# Fitting a helical minibinder to a Nitrospira copper-binding protein

The surface this binder covers is made mostly of loops, where exposed hydrophobic side chains lie beside a histidine and a few acidic residues. It belongs to a copper-binding protein from Nitrospira sp. WS110, and an 82-residue minibinder lays two helices across it. All structures and outcomes here are a model's predictions, not laboratory measurements.

Target sequence: MFRTLMITVLSLVVIGEAGAPWELATASPPRLHLIEIQAFRFMPQQTIVAPGDRIRWVNRDIVPHTVTAEGGVWLPRILSEGESWEFAVEAGGFYAYFCEFHPHMKGWLEAH

Starting binder: DPALRAELRKIDWLLRMLRLFMANQLRRIAANRRAIAAGAGGEEGRRLRDGIETLKRKFGILRESYDFWQRERREVLAEMAA

Computed backbone of the complex, before any changes:
């Protein structure tokens, strides 16, 4: 029996008998973007991402900060010194965020 | 004014969190002082004293944030009274 293997969700796909469009869409691993919180700033302040990517915030300051989404896309996260948190970007758009303890600390993501 | 009341609740939450963080620094300072008074010396005594200085720095930064939000709270209350 010579049936072509179906595309698996999580693996390199076996190329089918025809040059199918899904061959061009072979999934790459999501990219991880690091945002450091230091000196009362999100660094970098702007991060360009794609849907499917992940963001990791790491607090390098000795005091706590929050990562709080405008519009509530995620629940507020308090990060003590050295703590980190990851968020998976599922949709395109603009994601503004800030620290609630220090309102001048602002950042954003642009997902294309 | 529901908008002012919501703002006041947010500020009070921030002040509670800052008080908890500051209180934790004070507890740790007191613990280091007790260990030094109980005779910790040498490198351990040095580490405990350096730790006290770091905790004092953390407390000072937290207190600046606390004082800022205390001022904001007063402004909200004044606006509610007008």
């Amino acid at each position: 029996m010579f049936r072509t293997l179906m595309i698996t969700v999580l693996s390199l796909v076996v190329i089918g008998e025809a040059g199918a469009p899904w061959e061009l869409a072979t999934a790459s691993p999501p990219r991880l973007h690091l945002i450091e919180i230091q000196a009362f700033r999100f660094m970098p302040q702007q991060t360009i991402v794609a849907p499917g990517d992940r963001i990791r915030w790491v607090n390098r300051d000795i005091v706590p900060h929050t990562v709080t989404a405008e519009g509530g896309v995620w629940l507020p996260r308090i990060l003590s010194e050295g703590e980190s948190w990851e968020f998976a970007v599922e949709a395109g758009g603009f994601y503004a965020y800030f620290c609630e303890f220090h309102p001048h600390m602002k950042g954003w993501l642009e997902a294309h | 004014d529901p908008a002012l009341r919501a703002e006041l609740r947010k500020i009070d939450w921030l002040l509670r969190m800052l008080r908890l963080f500051m209180a934790n620094q004070l507890r740790r300072i007191a613990a280091n002082r007790r260990a030094i008074a109980a005779g910790a010396g040498g490198e351990e005594g040095r580490r405990l004293r350096d730790g006290i200085e770091t905790l004092k720095r953390k407390f000072g930064i937290l207190r600046e944030s606390y004082d800022f939000w205390q001022r904001e709270r007063r402004e909200v209350l004044a606006e509610m009274a007008a």

At the start, the binder's first helix gathers Leu14, Met17, Leu18 and Phe21 around target Phe101. Its second helix runs over target Phe40, Ile62, Val63, His102 and Pro103.

Each trial mutates the baseline, the best design so far, and is compared with it. Residues belong to the binder unless marked as the target's.

## 1. What do Leu14 to Arg, Ile36 to Leu and Leu62 to Asp do?

Result: The trio is predicted to boost binding greatly and becomes the baseline. Leu14 only packed against target Glu100 and Phe101. Arg14 keeps that packing and adds a salt bridge and backbone hydrogen bond to Glu100. On the second helix, Asp62 trades leucine's contact with target Val63 for a hydrogen bond to target His102. Position 36 makes no steady contact.

The pose also shifts: Lys10 and Trp13 reach target Glu100, while Lys58 leaves target Glu81. The new polar pairings plausibly help, though no one mutation can take the credit.

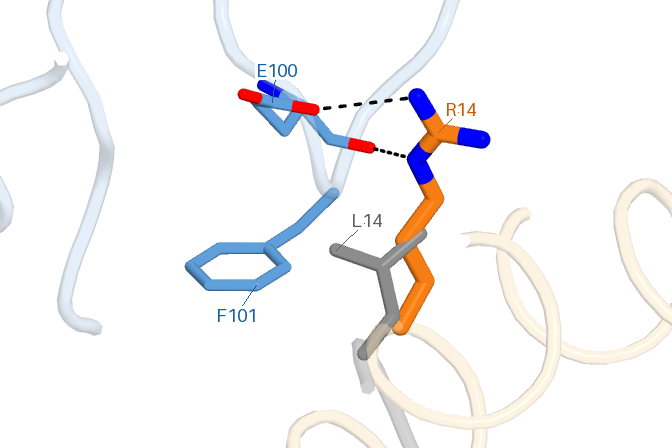
Leu14 to Arg beside target Glu100 and Phe101, with the old side chain gray, the new one orange and target residues blue. Here and below, any dashes link polar atoms that lie close in one sampled model; some don't hold up in repeat predictions, and the text doesn't count them.

## 2. What comes of Asp12 to Asn and Glu64 to Asp?

Result: The variant is about as likely to bind, by the model, so the baseline stays. Neither position holds a steady contact before or after. Elsewhere, Arg28 gains a salt bridge to target Glu81, without evident benefit.

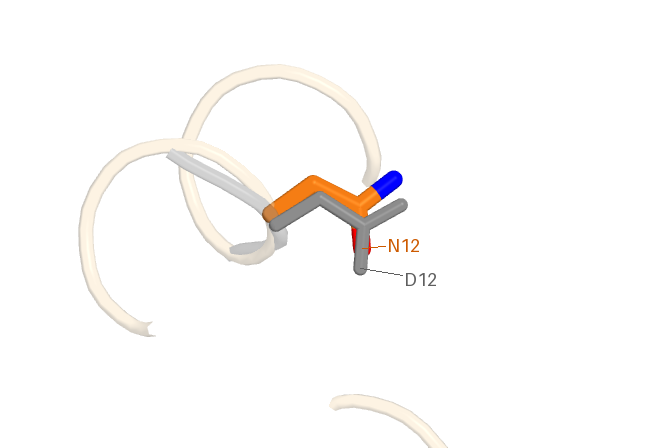
Asp12 to Asn, with no target residue near enough to draw.

## 3. How do Phe21 to Lys and Lys58 to Met fare?

Result: This pair is far inferior by the score and is dropped. The model cannot place the binder reliably. Phe21 had covered target Val63, Pro64 and Phe101, a greasy patch probably ill suited to a charge. Lys58 had lain along target Phe40, Ile62 and Val63, with a salt bridge to target Asp61 that methionine cannot make.

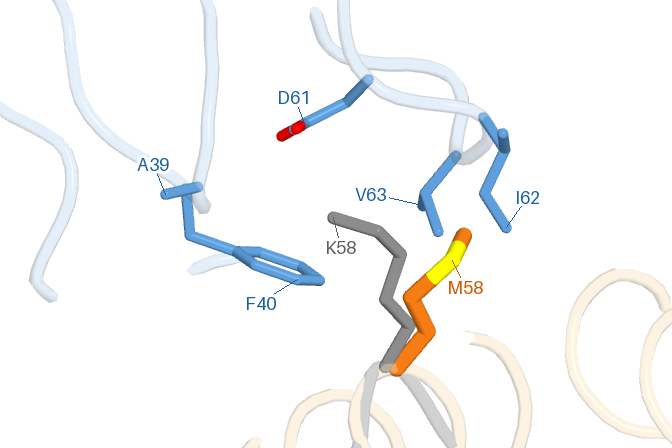
Lys58 to Met, overlaid on the baseline pose near target Phe40, Asp61, Ile62 and Val63.

## 4. What about Arg57 to Glu, Lys58 to Ser and Asp62 to Leu?

Result: Predicted binding hardly moves, and the baseline stands. Ser58 keeps only the contact with target Ile62, Leu62 swaps the bond to target His102 for packing on target Val63, and position 57 has no steady partner. Arg28 meanwhile bonds to target Glu81 and the backbone of target Ile62, which may offset the losses.

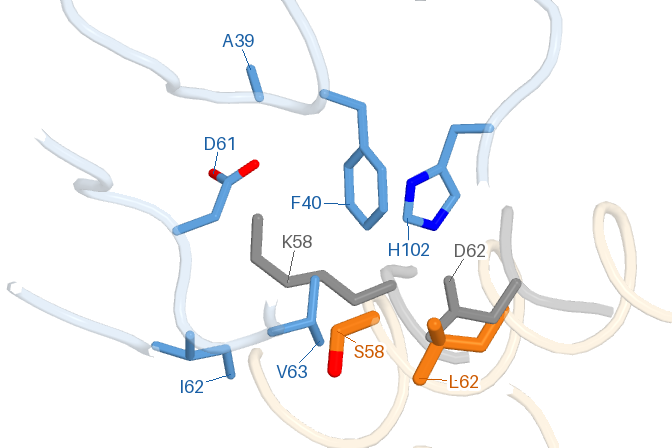
Lys58 to Ser and Asp62 to Leu, with target Phe40, Asp61, Ile62, Val63 and His102.

## 5. Where do Met17 to Val, Leu55 to Met and Ile61 to Arg lead?

Result: They are predicted to destabilize the complex severely and are discarded. Each position keeps its partner: 17 meets target Phe101, 55 meets target Ile62, and 61 meets target Phe40. The contacts therefore leave the drop unexplained, although valine's shorter reach or arginine's charge could matter.

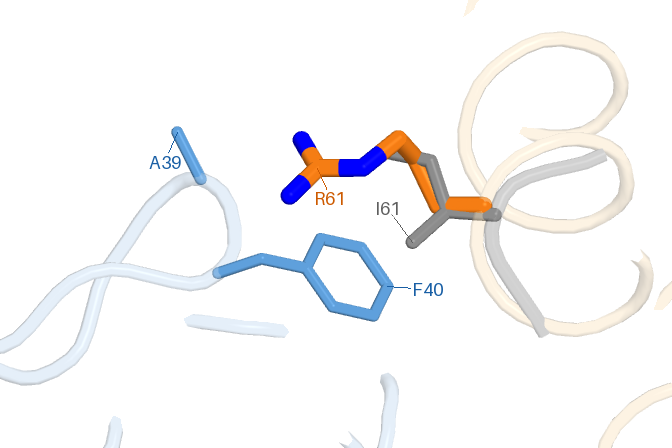
Ile61 to Arg beside target Ala39 and Phe40.

## 6. What follows from Arg14 to His and Asp62 to Ala?

Result: The design is much less likely to bind, by the model, and is set aside. No dependable pose emerges. Histidine, short and mostly neutral, is a poor stand-in for arginine's salt bridge to target Glu100, and alanine cannot hydrogen bond to target His102. Either loss could contribute.

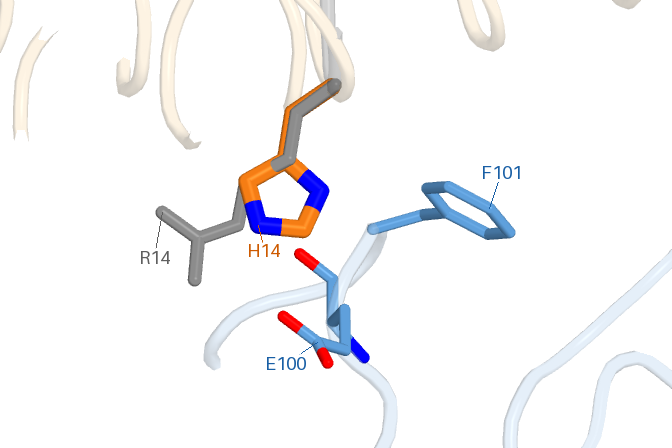
Arg14 to His, overlaid on the baseline pose near target Glu100 and Phe101.

## 7. How do Pro2 to Ala, Phe21 to Trp and Asp67 to Arg perform?

Result: Predicted binding diminishes sharply, so the baseline holds. Trp21 still meets target Pro64 and Phe101 but loses target Val63, while positions 2 and 67 make no steady contact. Other contacts rearrange, and Lys10 loses its salt bridge to target Glu100. The larger ring may be unseating the helices.

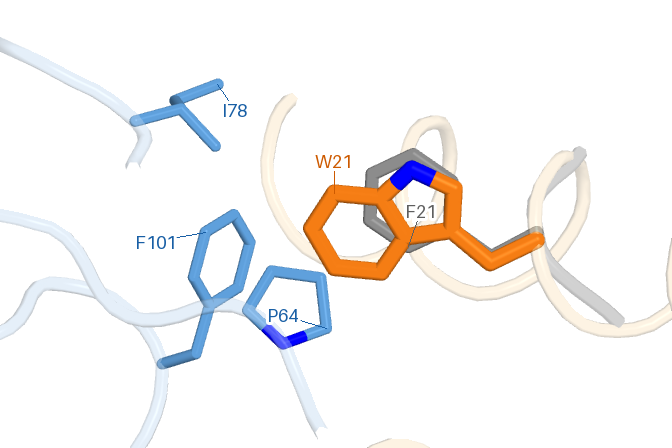
Phe21 to Trp in the variant's pose, with target Pro64, Ile78 and Phe101.

## 8. What do Leu18 to Lys and Arg28 to Met bring?

Result: By the score the variant is far inferior, and it is not kept. Its position on the target is uncertain. Leu18 had rested on target Phe101, whereas Arg28 only grazed target Ile62 and Glu81. A charge in the hydrophobic cluster around Phe101 is the likelier problem.

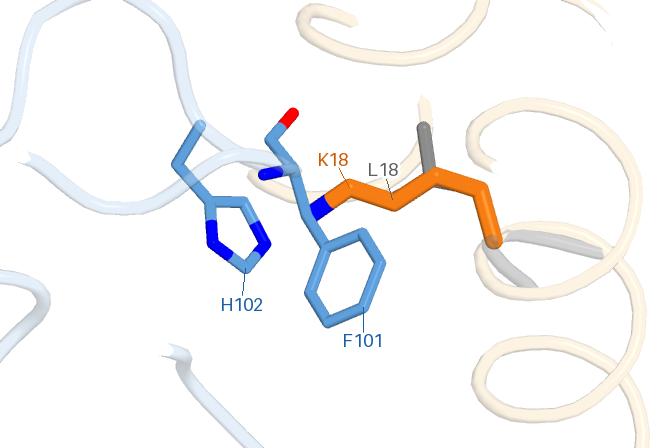
Leu18 to Lys, overlaid on the baseline pose near target Phe101 and His102.

## 9. What happens with Gln25 to Arg and Ser65 to Lys?

Result: The model expects a strongly destabilized complex, leaving the baseline in place. It finds no convincing arrangement. Gln25 had just brushed target Val63, and little Ser65 sat against target His102, where a long lysine may not fit.

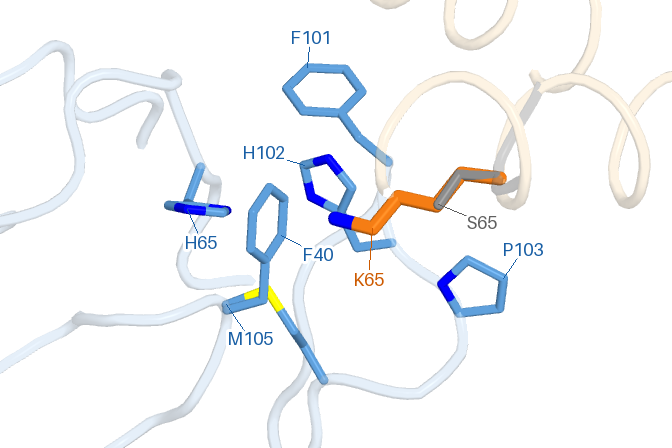
Ser65 to Lys, overlaid on the baseline pose near target Phe40, Phe101, His102 and Pro103.

## 10. How do Arg14 to Trp and Arg28 to Tyr turn out?

Result: The pair is predicted to diminish binding greatly and is dropped. Again the binder cannot be placed with confidence. Tryptophan adds bulk but lacks the charge that paired Arg14 with target Glu100. Tyr28 likewise removes a positive charge near target Glu81, though that contact was marginal.

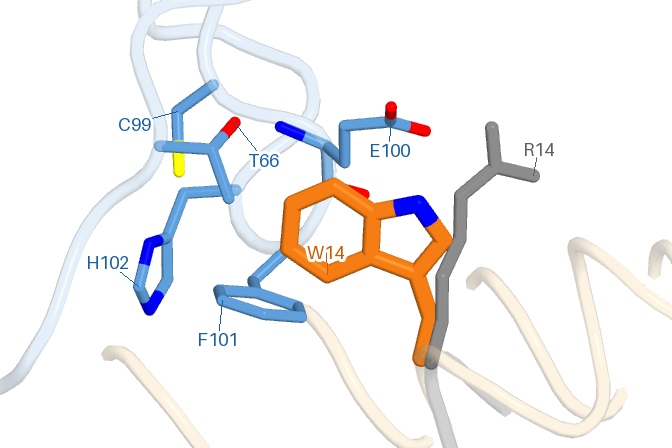
Arg14 to Trp, overlaid on the baseline pose near target Thr66, Glu100 and Phe101.

## 11. What is the effect of Asp12 to Asn and Lys58 to Asp?

Result: This design is far more likely to bind, by the model, and becomes the baseline. Asp58 still packs on target Phe40 and Val63, but gives up target Ile62 and the salt bridge to target Asp61. Asn12 has no steady contact and was part of the neutral trial 2, which points to position 58.

The contacts do not explain the gain well. Arg28 now pairs with target Glu81, but it also did in trials 2 and 4 without improvement.

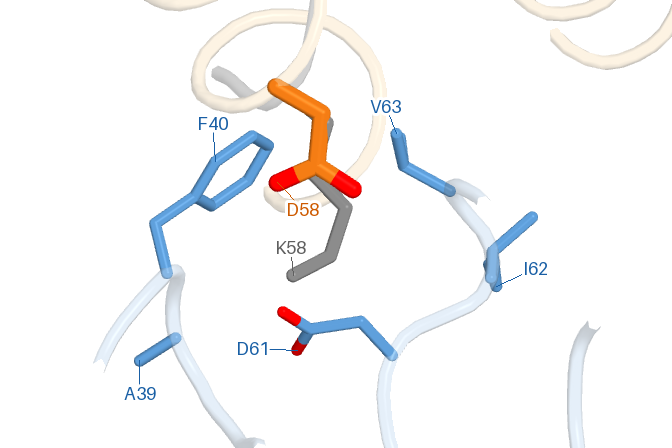
Lys58 to Asp among target Phe40, Asp61, Ile62 and Val63.

## 12. What comes of Arg14 to His, Phe21 to Tyr and Arg28 to Val?

Result: The variant is far inferior by the score and is discarded. With no trustworthy pose, only the old contacts offer clues. The arginines had formed salt bridges to target Glu100 and Glu81, and tyrosine brings a hydroxyl to the nonpolar patch of target Val63, Pro64 and Phe101. Any of these changes could hurt.

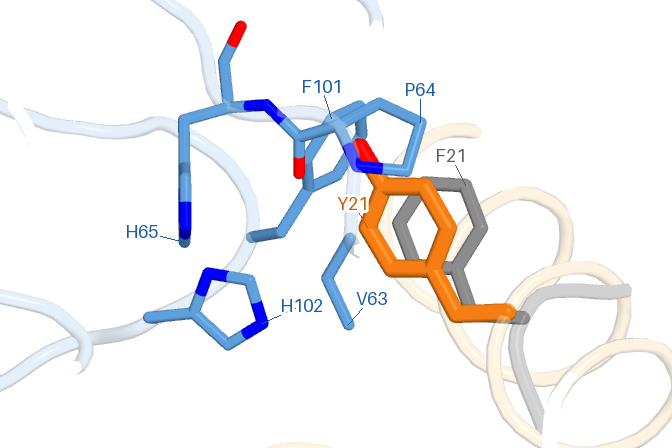
Phe21 to Tyr, overlaid on the baseline pose near target Val63, Pro64 and Phe101.

## 13. What about Gln25 to Met and Asp62 to Asn?

Result: The predicted stability of the complex is essentially unchanged, and the baseline stays. Met25 packs on target Val63, which glutamine only skimmed, while Asp58 loses that contact. Asn62 keeps the hydrogen bond to target His102 and adds contact with target Phe40, suggesting that position 62 does not need a charge.

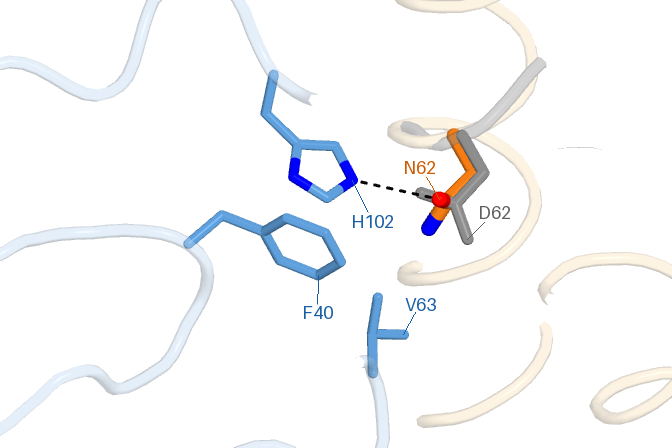
Asp62 to Asn with target Phe40, Val63 and His102.

## 14. How do Arg28 to Ile and Trp69 to Asn fare?

Result: Binding is predicted to diminish steeply, so neither is kept. Trp69 had packed on target Pro103 and hydrogen bonded to the backbone of target Phe101; the smaller Asn69 does neither. Ile28 loses the salt bridge to target Glu81 and scarcely reaches target Ile62. Both edges of the interface seem to loosen.

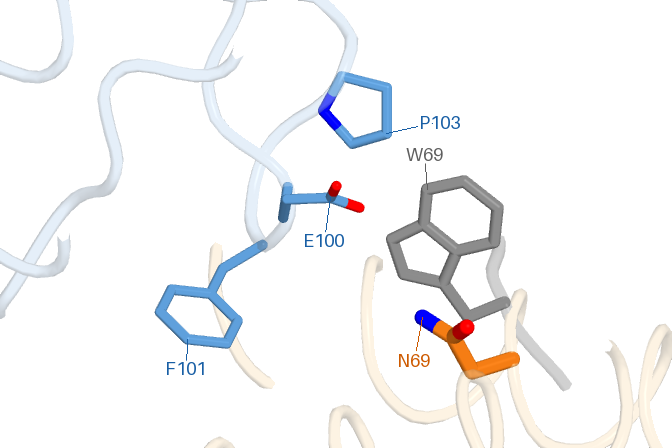
Trp69 to Asn beside target Glu100, Phe101 and Pro103.

## 15. Where do Lys10 to Phe, Asp58 to Trp and Ser65 to Ile lead?

Result: The model rates this design much less likely to bind, and the baseline remains. No reliable pose is found. Phe10 cannot form lysine's salt bridge to target Glu100. The other two mutations may crowd spots where small residues fitted: Asp58 against target Phe40 and Val63, and Ser65 against target His102.

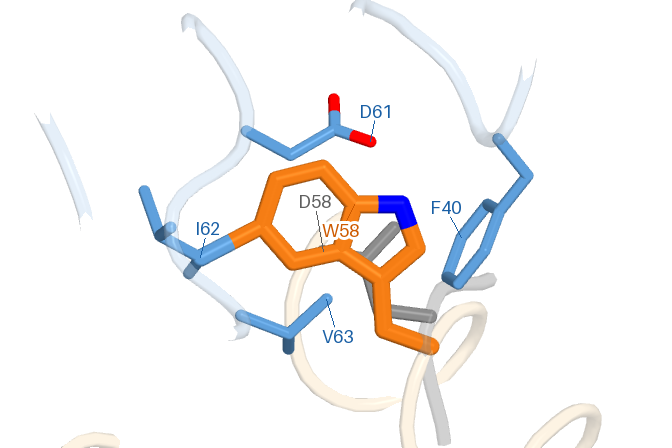
Asp58 to Trp, overlaid on the baseline pose near target Phe40, Asp61, Ile62 and Val63.

## 16. What do Met17 to Tyr and Phe21 to Arg do?

Result: They are predicted to destabilize the complex greatly and are set aside. The model settles on no clear placement. Both original residues packed on target Phe101, so extra bulk at 17 and a charge at 21 probably disrupt the same hydrophobic cluster.

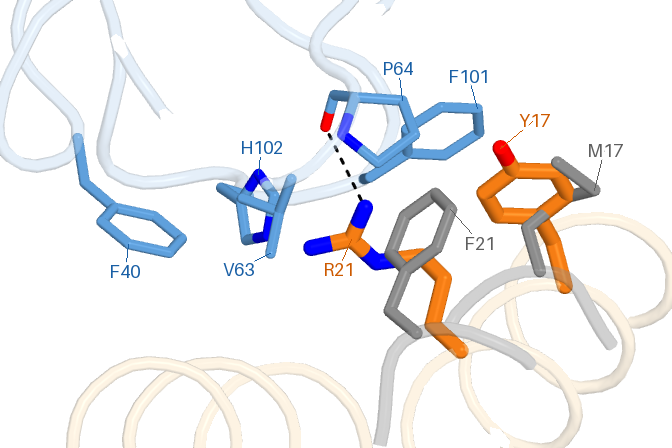
Met17 to Tyr and Phe21 to Arg, overlaid on the baseline pose near target Val63, Pro64 and Phe101.

## 17. What follows from Asp58 to Ser and Asp62 to Leu?

Result: The pair is far inferior by the score and is dropped. Ser58 meets target Ile62 instead of target Phe40 and Val63. Leu62 exchanges the bond to target His102 for packing on Val63, which Phe21 no longer touches. The same two residues featured in the neutral trial 4, but that comparison was with a lower baseline that lacked Asp58.

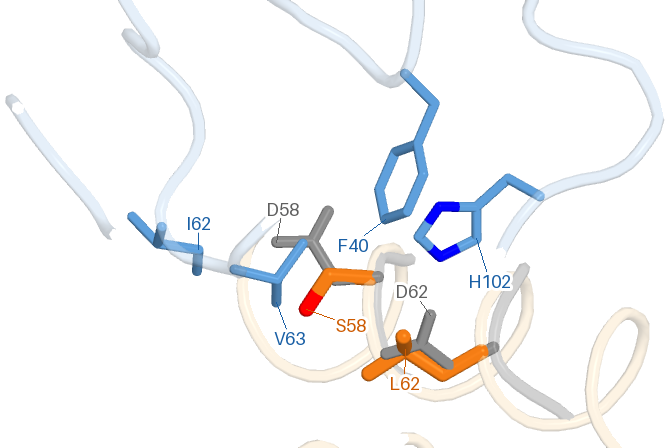
Asp58 to Ser and Asp62 to Leu, with target Phe40, Ile62, Val63 and His102.

## What this target wants from a binder

The best design comes from trial 11 and carries Asp12 to Asn, Leu14 to Arg, Ile36 to Leu, Lys58 to Asp and Leu62 to Asp. It is far superior to the start by the score, and its interface is predicted with confidence.

Final binder: DPALRAELRKINWRLRMLRLFMANQLRRIAANRRALAAGAGGEEGRRLRDGIETLKRDFGIDRESYDFWQRERREVLAEMAA

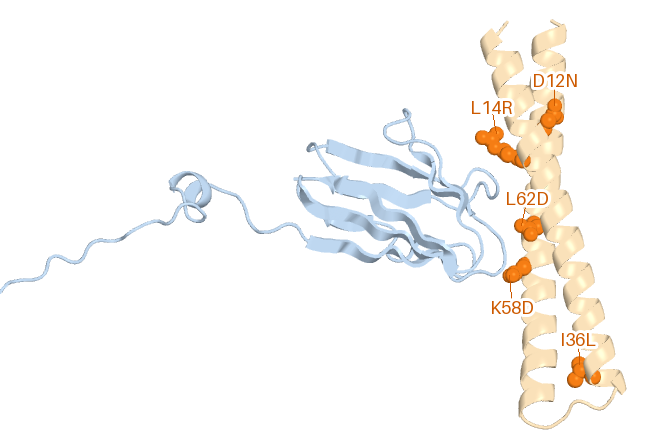
The final complex, with the target pale blue, the binder pale orange and side chains that differ from the start as orange spheres.

Because the mutations came in groups, the lessons for single positions are inferences. On the first helix, the predictions favor a hydrophobic cluster of Trp13, Met17, Leu18 and Phe21 around target Phe101. Positive side chains flank it, with Lys10 and Arg14 facing target Glu100 and Arg28 facing target Glu81.

On the second helix, they favor Asp58 and Ile61 against target Phe40. Target His102 suits a short hydrogen-bonding residue at 62, either Asp or Asn, with a small serine at 65. Phe68 and Trp69 cover target Pro103, and the tryptophan also bonds to the target's backbone.

The predictions argue against putting charges into the cluster around target Phe101, replacing Phe21 even with another aromatic, adding bulk at 58 or 65, and giving up Arg14 or Trp69.